# Nanobody variants against a MafI family immunity protein

The target was a MafI family immunity protein from Actinomycetes, or possibly one domain of it.

Target sequence: MDSRQLHAAVLSLLAESPVTRDEVRADVQELVAAGEVELAFDTMCSWIFDDQLEIEHDHHVRLVALGEALGDTTSAPRLSELVRNHV

Starting nanobody, numbered sequentially along the chain: QVQLQESGGGLVQAGGSLRLSCAVSGISVSDYPMYWYRQAPGKQRELVAIIFNERHTWYADSAKGRFTISRDNTKNTVYLQMDNLKPEDTAVYYCNALVVANNYWGQGTQVTVSS

Backbone model:
Amino acid sequence: MDSRQLHAAVLSLLAESPVTRDEVRADVQELVAAGEVELAFDTMCSWIFDDQLEIEHDHHVRLVALGEALGDTTSAPRLSELVRNHV
Amino acid sequence: QVQLQESGGGLVQAGGSLRLSCAVSGISVSDYPMYWYRQAPGKQRELVAIIFNERHTWYADSAKGRFTISRDNTKNTVYLQMDNLKPEDTAVYYCNALVVANNYWGQGTQVTVSS
Repeated sequence: MDSRQLHAAVLSLLAESPVTRDEVRADVQELVAAGEVELAFDTMCSWIFDDQLEIEHDHHVRLVALGEALGDTTSAPRLSELVRNHV
Repeated sequence: QVQLQESGGGLVQAGGSLRLSCAVSGISVSDYPMYWYRQAPGKQRELVAIIFNERHTWYADSAKGRFTISRDNTKNTVYLQMDNLKPEDTAVYYCNALVVANNYWGQGTQVTVSS
């Protein structure tokens, strides 16, 4: 019951993210469906990092917050270098 | 149709309290994380608080220890209790839901904290 919102958060942040490769999106979605929400989150963040995808500041803050709720304090914070500069 | 409507803003003296409400229709607040943002004039909108569920909430550093996000699933409403308010908390406060690829925003409620 309580994990439902965390599942929804992963799927929503994936949908809003710059991750566009179908196989990656499917992998994350399948992990969520299997109840592996922590691994899904790690997987999504890892692809953003490995592909050096730029993210909006707000998106990054929400990834960090979701990571804290999932007990993963490393996957999202390392993405800070990928936050798009808005000057 | 997902709709969010904020209320509870107003003028309050520094040190005072306000409780903001966000009435939600079209989705259940129990199924999605719910967000509070604020925007002061001339500044970028900033995230203030998130509720994932009763056990998992998040607060910006500027809000920690003073603000509490909560929800009432039977009323389908999200709240932001704001205590020990400071003039720098003056802003329009927005309720937000991200439902898959769709971002939904309320119209906002003004909070003005006088010194």

All structures and binding effects described here were predicted by computation, and none was measured.

## 1. N53R and W58E

With N53R and W58E, the modelled complex seemed far more loosely bound, and the starting design remained the incumbent. In the binder's CDR2, Asn53 had hydrogen-bonded to the target's Gln5 and Asp2 backbone, while Trp58 had covered the target's Val61 and Ala65. The variant could not be placed reliably. Glutamate is a poor cover for nonpolar side chains, but the effects of the two edits could not be separated.

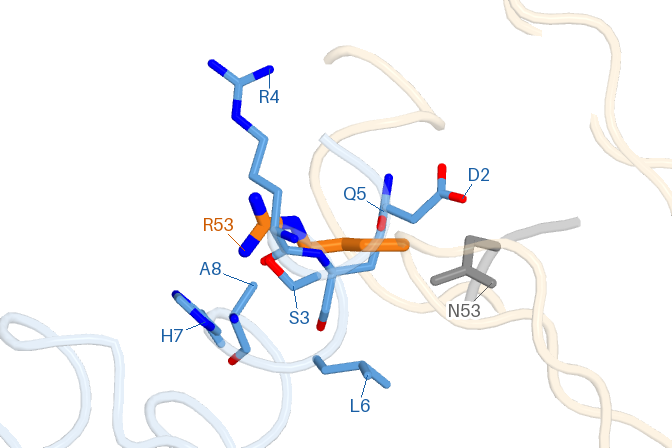
N53R overlaid on the earlier pose near target Asp2, Arg4 and Gln5, with the old side chain gray, the new one orange and target residues blue. The close-ups each come from a single predicted structure, whose polar contacts are dashed; some don't hold up in repeat predictions, and the text doesn't count them.

## 2. V29I and R55Y

Predicted affinity increased following V29I and R55Y, and this variant became the incumbent. Neither binder position, 29 in CDR1 or 55 in CDR2, made a persistent contact with the target before or after, so the contacts did not explain the gain. An indirect effect on loop shape or charge was possible, and neither edit could be credited alone.

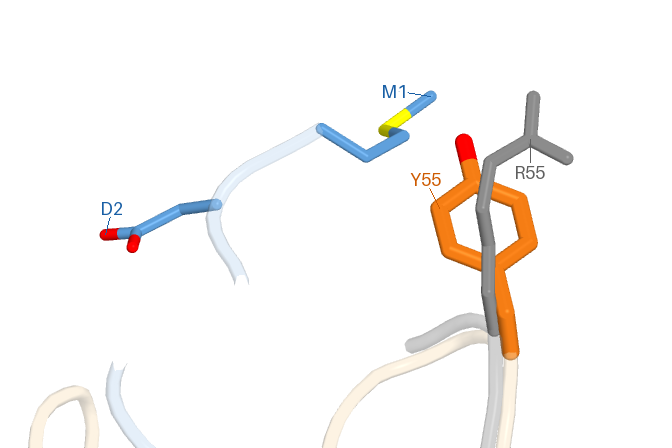
R55Y, shown with target Met1 and Asp2.

## 3. I50F and H56G

The I50F and H56G variant's predicted grip on the target was much looser than the incumbent's. In the binder's CDR2, Ile50 had only grazed the target's Arg62 and Ala65, while His56 had rested against target Ala69 and hydrogen-bonded to its backbone. No dependable binding arrangement emerged. Phenylalanine may have crowded the interface, or glycine may have left Ala69 uncovered and made the loop more flexible.

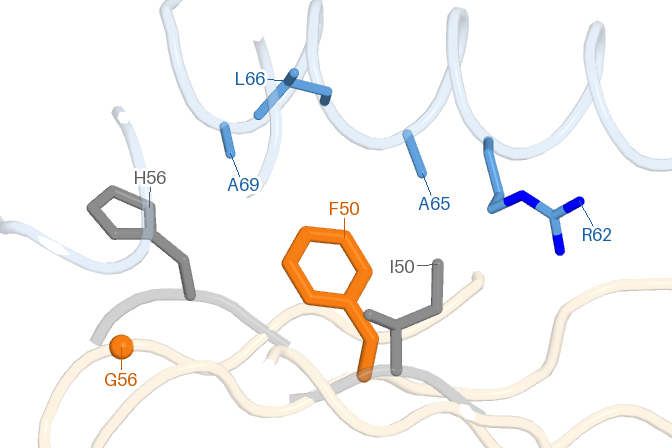
I50F and H56G, shown with target Arg62, Ala65, Leu66 and Ala69.

## 4. P33L, N53D and Y55V

The computed outcome of P33L, N53D and Y55V was a large loss of binding. In CDR1, binder Pro33 had touched target Gln5 and Ala9, whereas leucine kept only Ala9. Binder Asp53 put a negative charge close to target Asp2, a likely repulsion, and position 55 stayed out of contact.

Elsewhere, the binder's Phe52 lost target Ala9 and Ala65, and its Tyr37 lost a hydrogen bond to target Asp58. A new salt bridge from binder Arg45 to that aspartate, and a contact between binder Ala101 and target Ala15, apparently did not compensate.

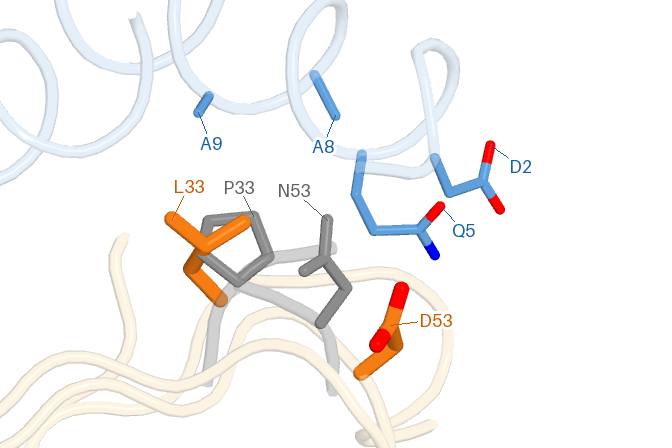
P33L and N53D, shown with target Asp2, Gln5, Ala8 and Ala9.

## 5. W58S

The predicted binding outcome for W58S, compared with the incumbent, was a large loss. The binder's tryptophan had lain across Val61 and Ala65 on a target helix, but serine only brushed target Ala65 and Glu68. The hydrogen bond from binder Tyr37 to target Asp58 also disappeared. As a single edit, W58S showed that this position mattered, probably because a broad ring buries nonpolar surface that a small polar group cannot.

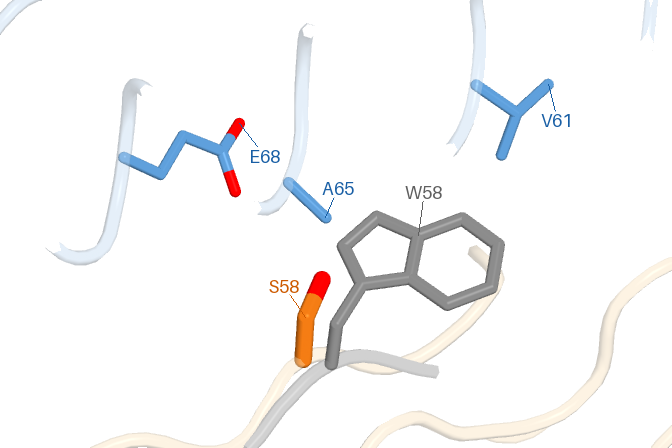
W58S, shown with target Val61, Ala65 and Glu68.

## 6. Y32T, F52Y and W58F

With Y32T, F52Y and W58F, the complex seemed much more loosely bound in the model, which gave no trustworthy pose. Binder Tyr32 had contacted target Ala8, and binder Phe52 had sat in a nonpolar patch formed by target Leu6, Ala9, Ala65, Leu66 and Ala69. Tyrosine's hydroxyl may have been hard to accommodate there. The smaller side chains at binder positions 32 and 58 could equally have reduced coverage of the target.

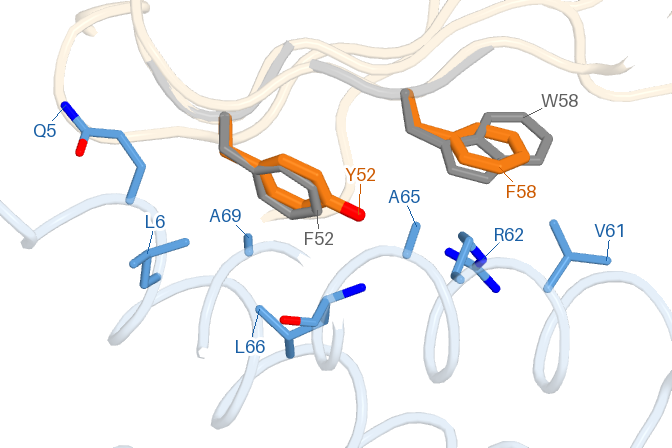
F52Y and W58F overlaid on the earlier pose, with target Leu6, Val61, Ala65, Leu66 and Ala69.

## 7. Y35W, N53S and V100I

Computed affinity decreased sharply following Y35W, N53S and V100I. The edited binder residues changed little in their contacts: Trp35 still lay against target Arg62, Ser53 still skimmed target Asp2 though no longer Gln5, and Ile100 in CDR3 kept the backbone hydrogen bond to target Ser12.

However, binder Phe52 lost target Ala65, and binder Trp58 traded target Val61 for Glu68. Binder His56 and Leu98 newly reached target Met1 and Arg62, respectively. This suggested a shift away from the nonpolar surface, perhaps caused by the bulkier Trp35.

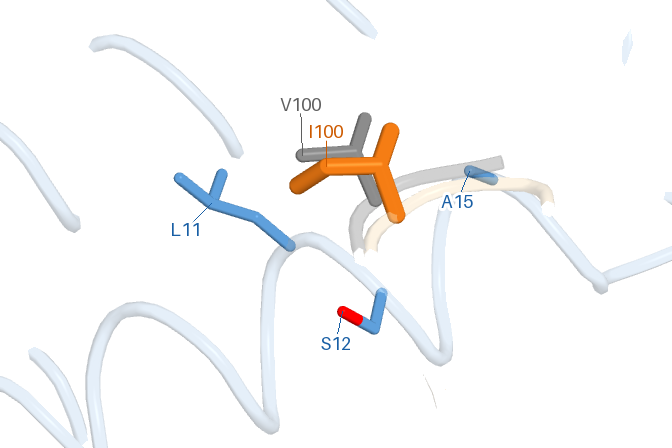
V100I, shown with target Leu11, Ser12 and Ala15.

## 8. L98V

The L98V variant's modelled grip was tighter than before, and it became the incumbent. In CDR3, binder Leu98 had contacted target Ser12 and Glu16 and made a backbone hydrogen bond to Ser12. Valine retained only a close contact with Ser12, while binder Asn53 regained its hydrogen bond to the target's Asp2 backbone. The local losses did not explain the improvement, though the binder may have settled slightly differently as a whole.

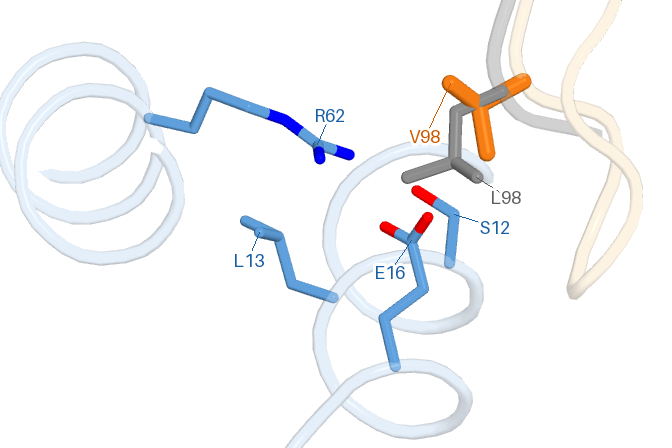
L98V, shown with target Ser12, Leu13, Glu16 and Arg62.

## 9. T57L, V98K and V100F

The outcome of T57L, V98K and V100F was a steep predicted loss of binding. Binder Thr57 in CDR2 had no lasting target contact, Val98 had rested against target Ser12, and Val100 had only grazed target Ser12 and Ala15. The variant's position on the target was too uncertain to assign new contacts. Either the larger CDR3 side chains or an indirect disturbance of CDR2 could have been responsible.

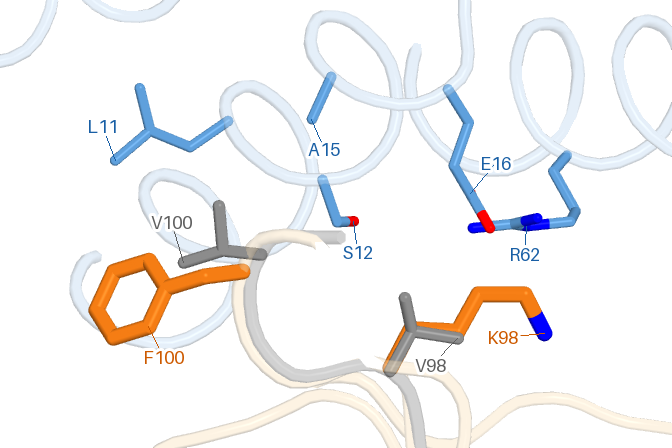
V98K and V100F overlaid on the earlier pose, with target Leu11, Ser12, Ala15, Glu16 and Arg62.

## 10. H56N

Against the incumbent, the predicted binding outcome for H56N was essentially unchanged, and the edit was not kept. The binder's asparagine lay against target Ala69 as histidine had, although binder Asn53 lost its hydrogen bond to the target's Asp2 backbone. This suggested that position 56 did not need a ring and that the Asp2 bond was dispensable.

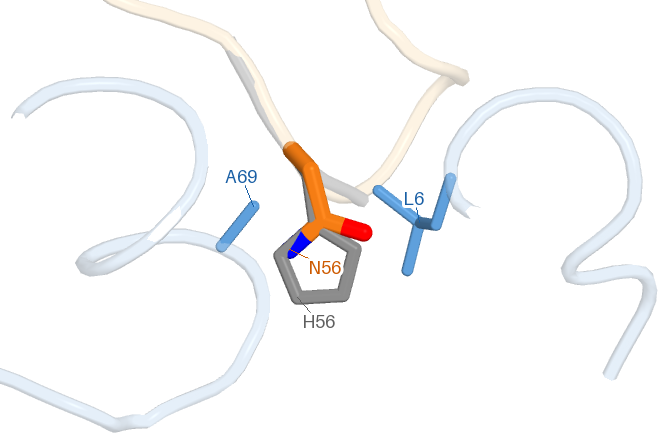
H56N, shown with target Leu6 and Ala69.

## 11. V100I

With V100I alone, the modelled complex seemed just as tightly bound, and the incumbent stayed. Binder Val100 had made only marginal contact with target Ser12 and Ala15, whereas Ile100 formed a backbone hydrogen bond to Ser12. That bond brought no evident benefit. The neutral result also suggested that Y35W or N53S had caused the loss in variant 7, although the background differed at position 98.

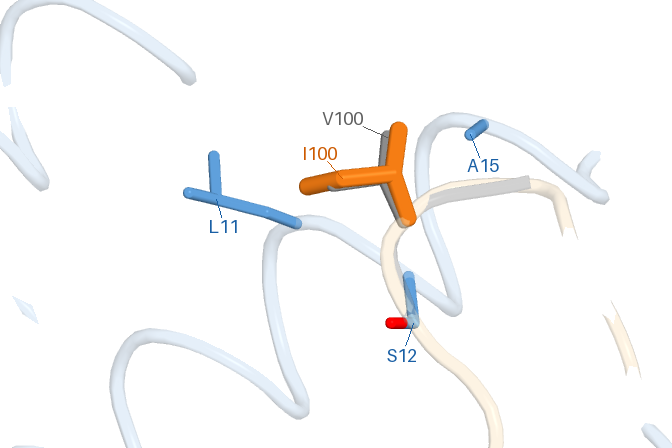
V100I, shown with target Leu11, Ser12 and Ala15.

## 12. Y35I, F52Y and V98Y

Predicted affinity fell far below the incumbent's following Y35I, F52Y and V98Y, and no credible pose was found. The edits replaced the binder side chains that had met target Arg62 (Tyr35), the nonpolar patch (Phe52) and Ser12 (Val98). F52Y had also appeared in variant 6, consistent with a hydroxyl being unwelcome in that patch, but other edits accompanied it both times.

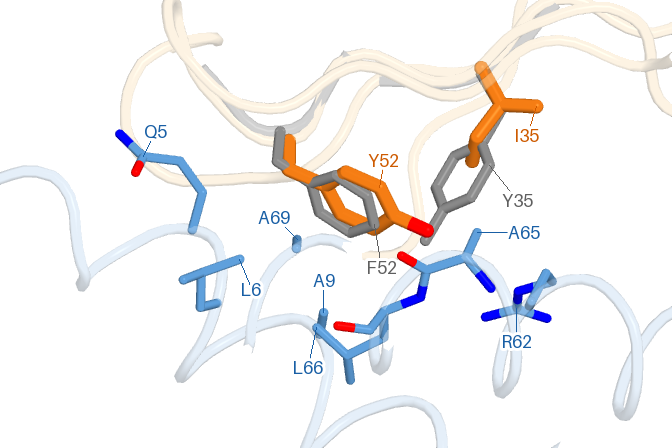
F52Y and Y35I overlaid on the earlier pose, with target Leu6, Ala9, Arg62, Ala65, Leu66 and Ala69.

## 13. P33M

The P33M variant's computed grip was far looser than before. Like leucine in variant 4, the binder's methionine kept target Ala9 but lost Gln5. Binder Tyr32 also separated from target Ala8, Val98 from target Ser12, and Asn103 from its hydrogen-bond partner, target Glu16.

In exchange, binder His56 reached target Met1 and Leu6, and binder Trp58 hydrogen-bonded to target Glu68. Compact, rigid proline probably let CDR1 sit close to the target's first helix, whereas longer side chains displaced the binder.

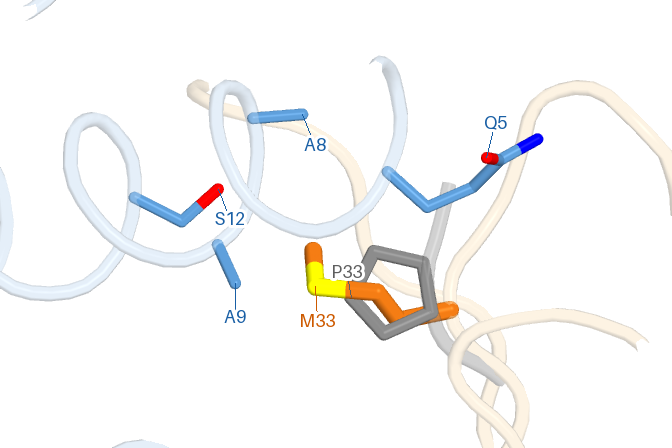
P33M, shown with target Gln5, Ala8, Ala9 and Ser12.

## 14. Y55V and V100F

The modelled outcome of Y55V and V100F was a loss of binding. Binder position 55 remained out of contact, and Phe100 only skimmed target Ser12 and Ala15, as valine had. Binder Tyr37 lost its hydrogen bond and close contact with target Asp58, and binder Asn53 lost a hydrogen bond to target Gln5. The added ring thus found no new surface to offset the losses elsewhere.

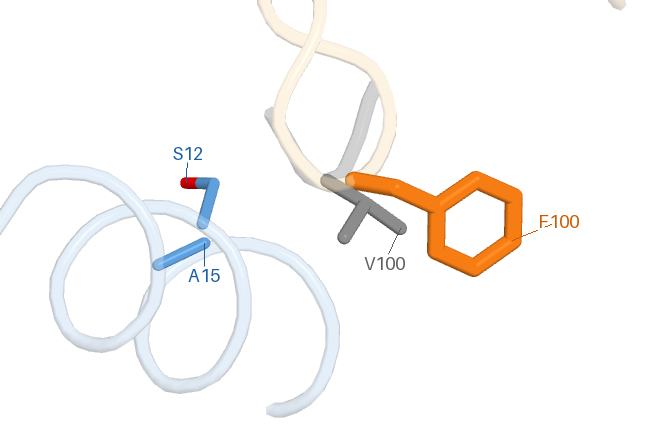
V100F, shown with target Ser12 and Ala15.

## 15. Y55V, V98K and V100F

The predicted binding outcome for Y55V, V98K and V100F was a gain, and the variant became the incumbent. Binder Lys98 lay against target Arg62 rather than Ser12, Phe100 now reached target Leu11, and Val55 made no steady contact.

Only V98K distinguished this variant from variant 14, so lysine made the difference in this background, despite bringing like charges together. Its long aliphatic stem may have nestled against the arginine and allowed Phe100 to meet the nonpolar leucine. Variant 9 had the same CDR3 pair, which implicated T57L or the retained Tyr55 in that loss.

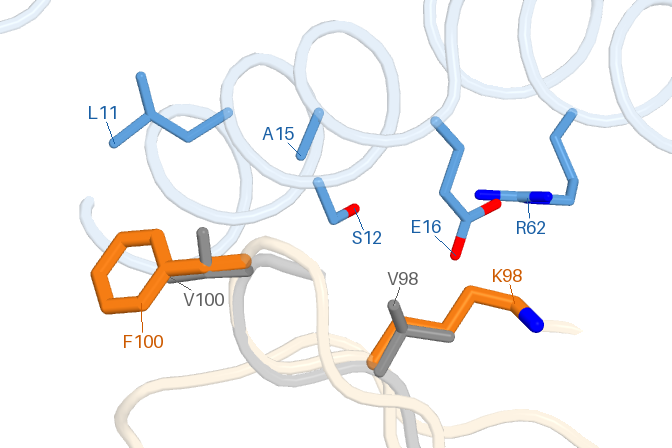
V98K and V100F, shown with target Leu11, Ser12, Ala15, Glu16 and Arg62.

## 16. W58R

With W58R, the complex seemed far more loosely bound, and the prediction yielded no reliable placement. Binder Trp58 had still covered target Val61 and Ala65. Arginine is long, but flexible and charged, and probably could not replace a broad nonpolar face. This agreed with the serine result and with the losses in variants carrying glutamate or phenylalanine at this position.

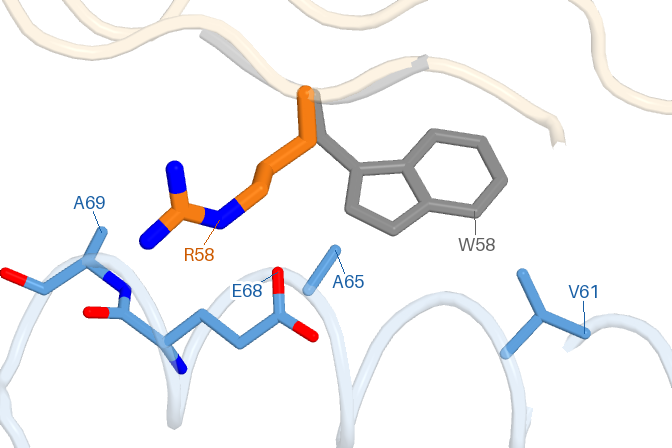
W58R overlaid on the earlier pose, with target Val61, Ala65, Glu68 and Ala69.

## 17. F52Q and F100L

Computed affinity decreased greatly following F52Q and F100L, and the binding arrangement became uncertain. The binder lost the ring that had occupied the patch around target Leu6 and Leu66, as well as the ring that had met target Leu11. A polar amide in the nonpolar patch was the likelier cause, though the two edits were not tested separately.

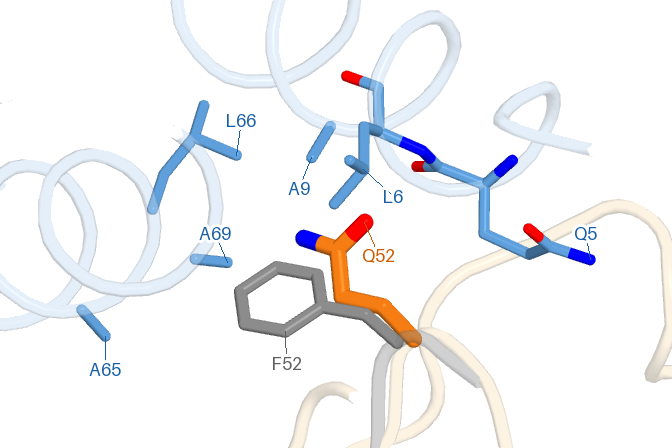
F52Q overlaid on the earlier pose, with target Leu6, Ala9, Ala65, Leu66 and Ala69.

## Final design and target preferences

Variant 15 was the best design overall. It differed from the start by V29I, R55V, L98K and V100F, had a confidently modelled interface and was predicted to bind far better.

Final sequence: QVQLQESGGGLVQAGGSLRLSCAVSGISISDYPMYWYRQAPGKQRELVAIIFNEVHTWYADSAKGRFTISRDNTKNTVYLQMDNLKPEDTAVYYCNAKVFANNYWGQGTQVTVSS

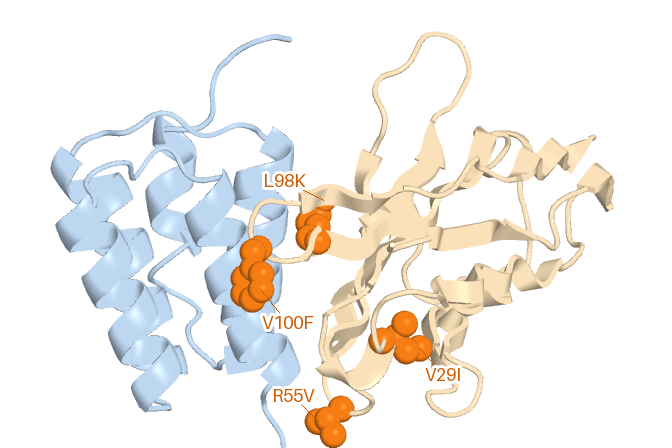
The final complex, with the target pale blue, the binder pale orange and side chains that differ from the start as orange spheres.

The predictions favored an aromatic CDR2 over the target's nonpolar helical surface: binder Phe52 against target Leu6, Ala9, Ala65, Leu66 and Ala69, and binder Trp58 across target Val61 and Ala65. They also favored compact Pro33 in the binder, next to target Gln5 and Ala9. Support was firmest for Trp58 and Pro33, where single edits caused large predicted losses.

Around this core, the best model kept binder Tyr32 against target Ala8 and binder Tyr35 against target Arg62. Polar links joined the binder's Ser30 backbone, Asp31, Tyr37 and Asn103 to the target's Gln5, Arg4, Asp58 and Glu16, respectively. In CDR3, the predictions favored long Lys98 beside target Arg62 combined with aromatic Phe100 against target Leu11, while binder position 56 accepted histidine or asparagine.

They disfavored small or charged residues at binder position 58 and longer side chains at 33. On weaker evidence from combined edits, they also argued against polar groups at 52, replacement of Tyr35, a negative charge near target Asp2, and Phe100 without Lys98.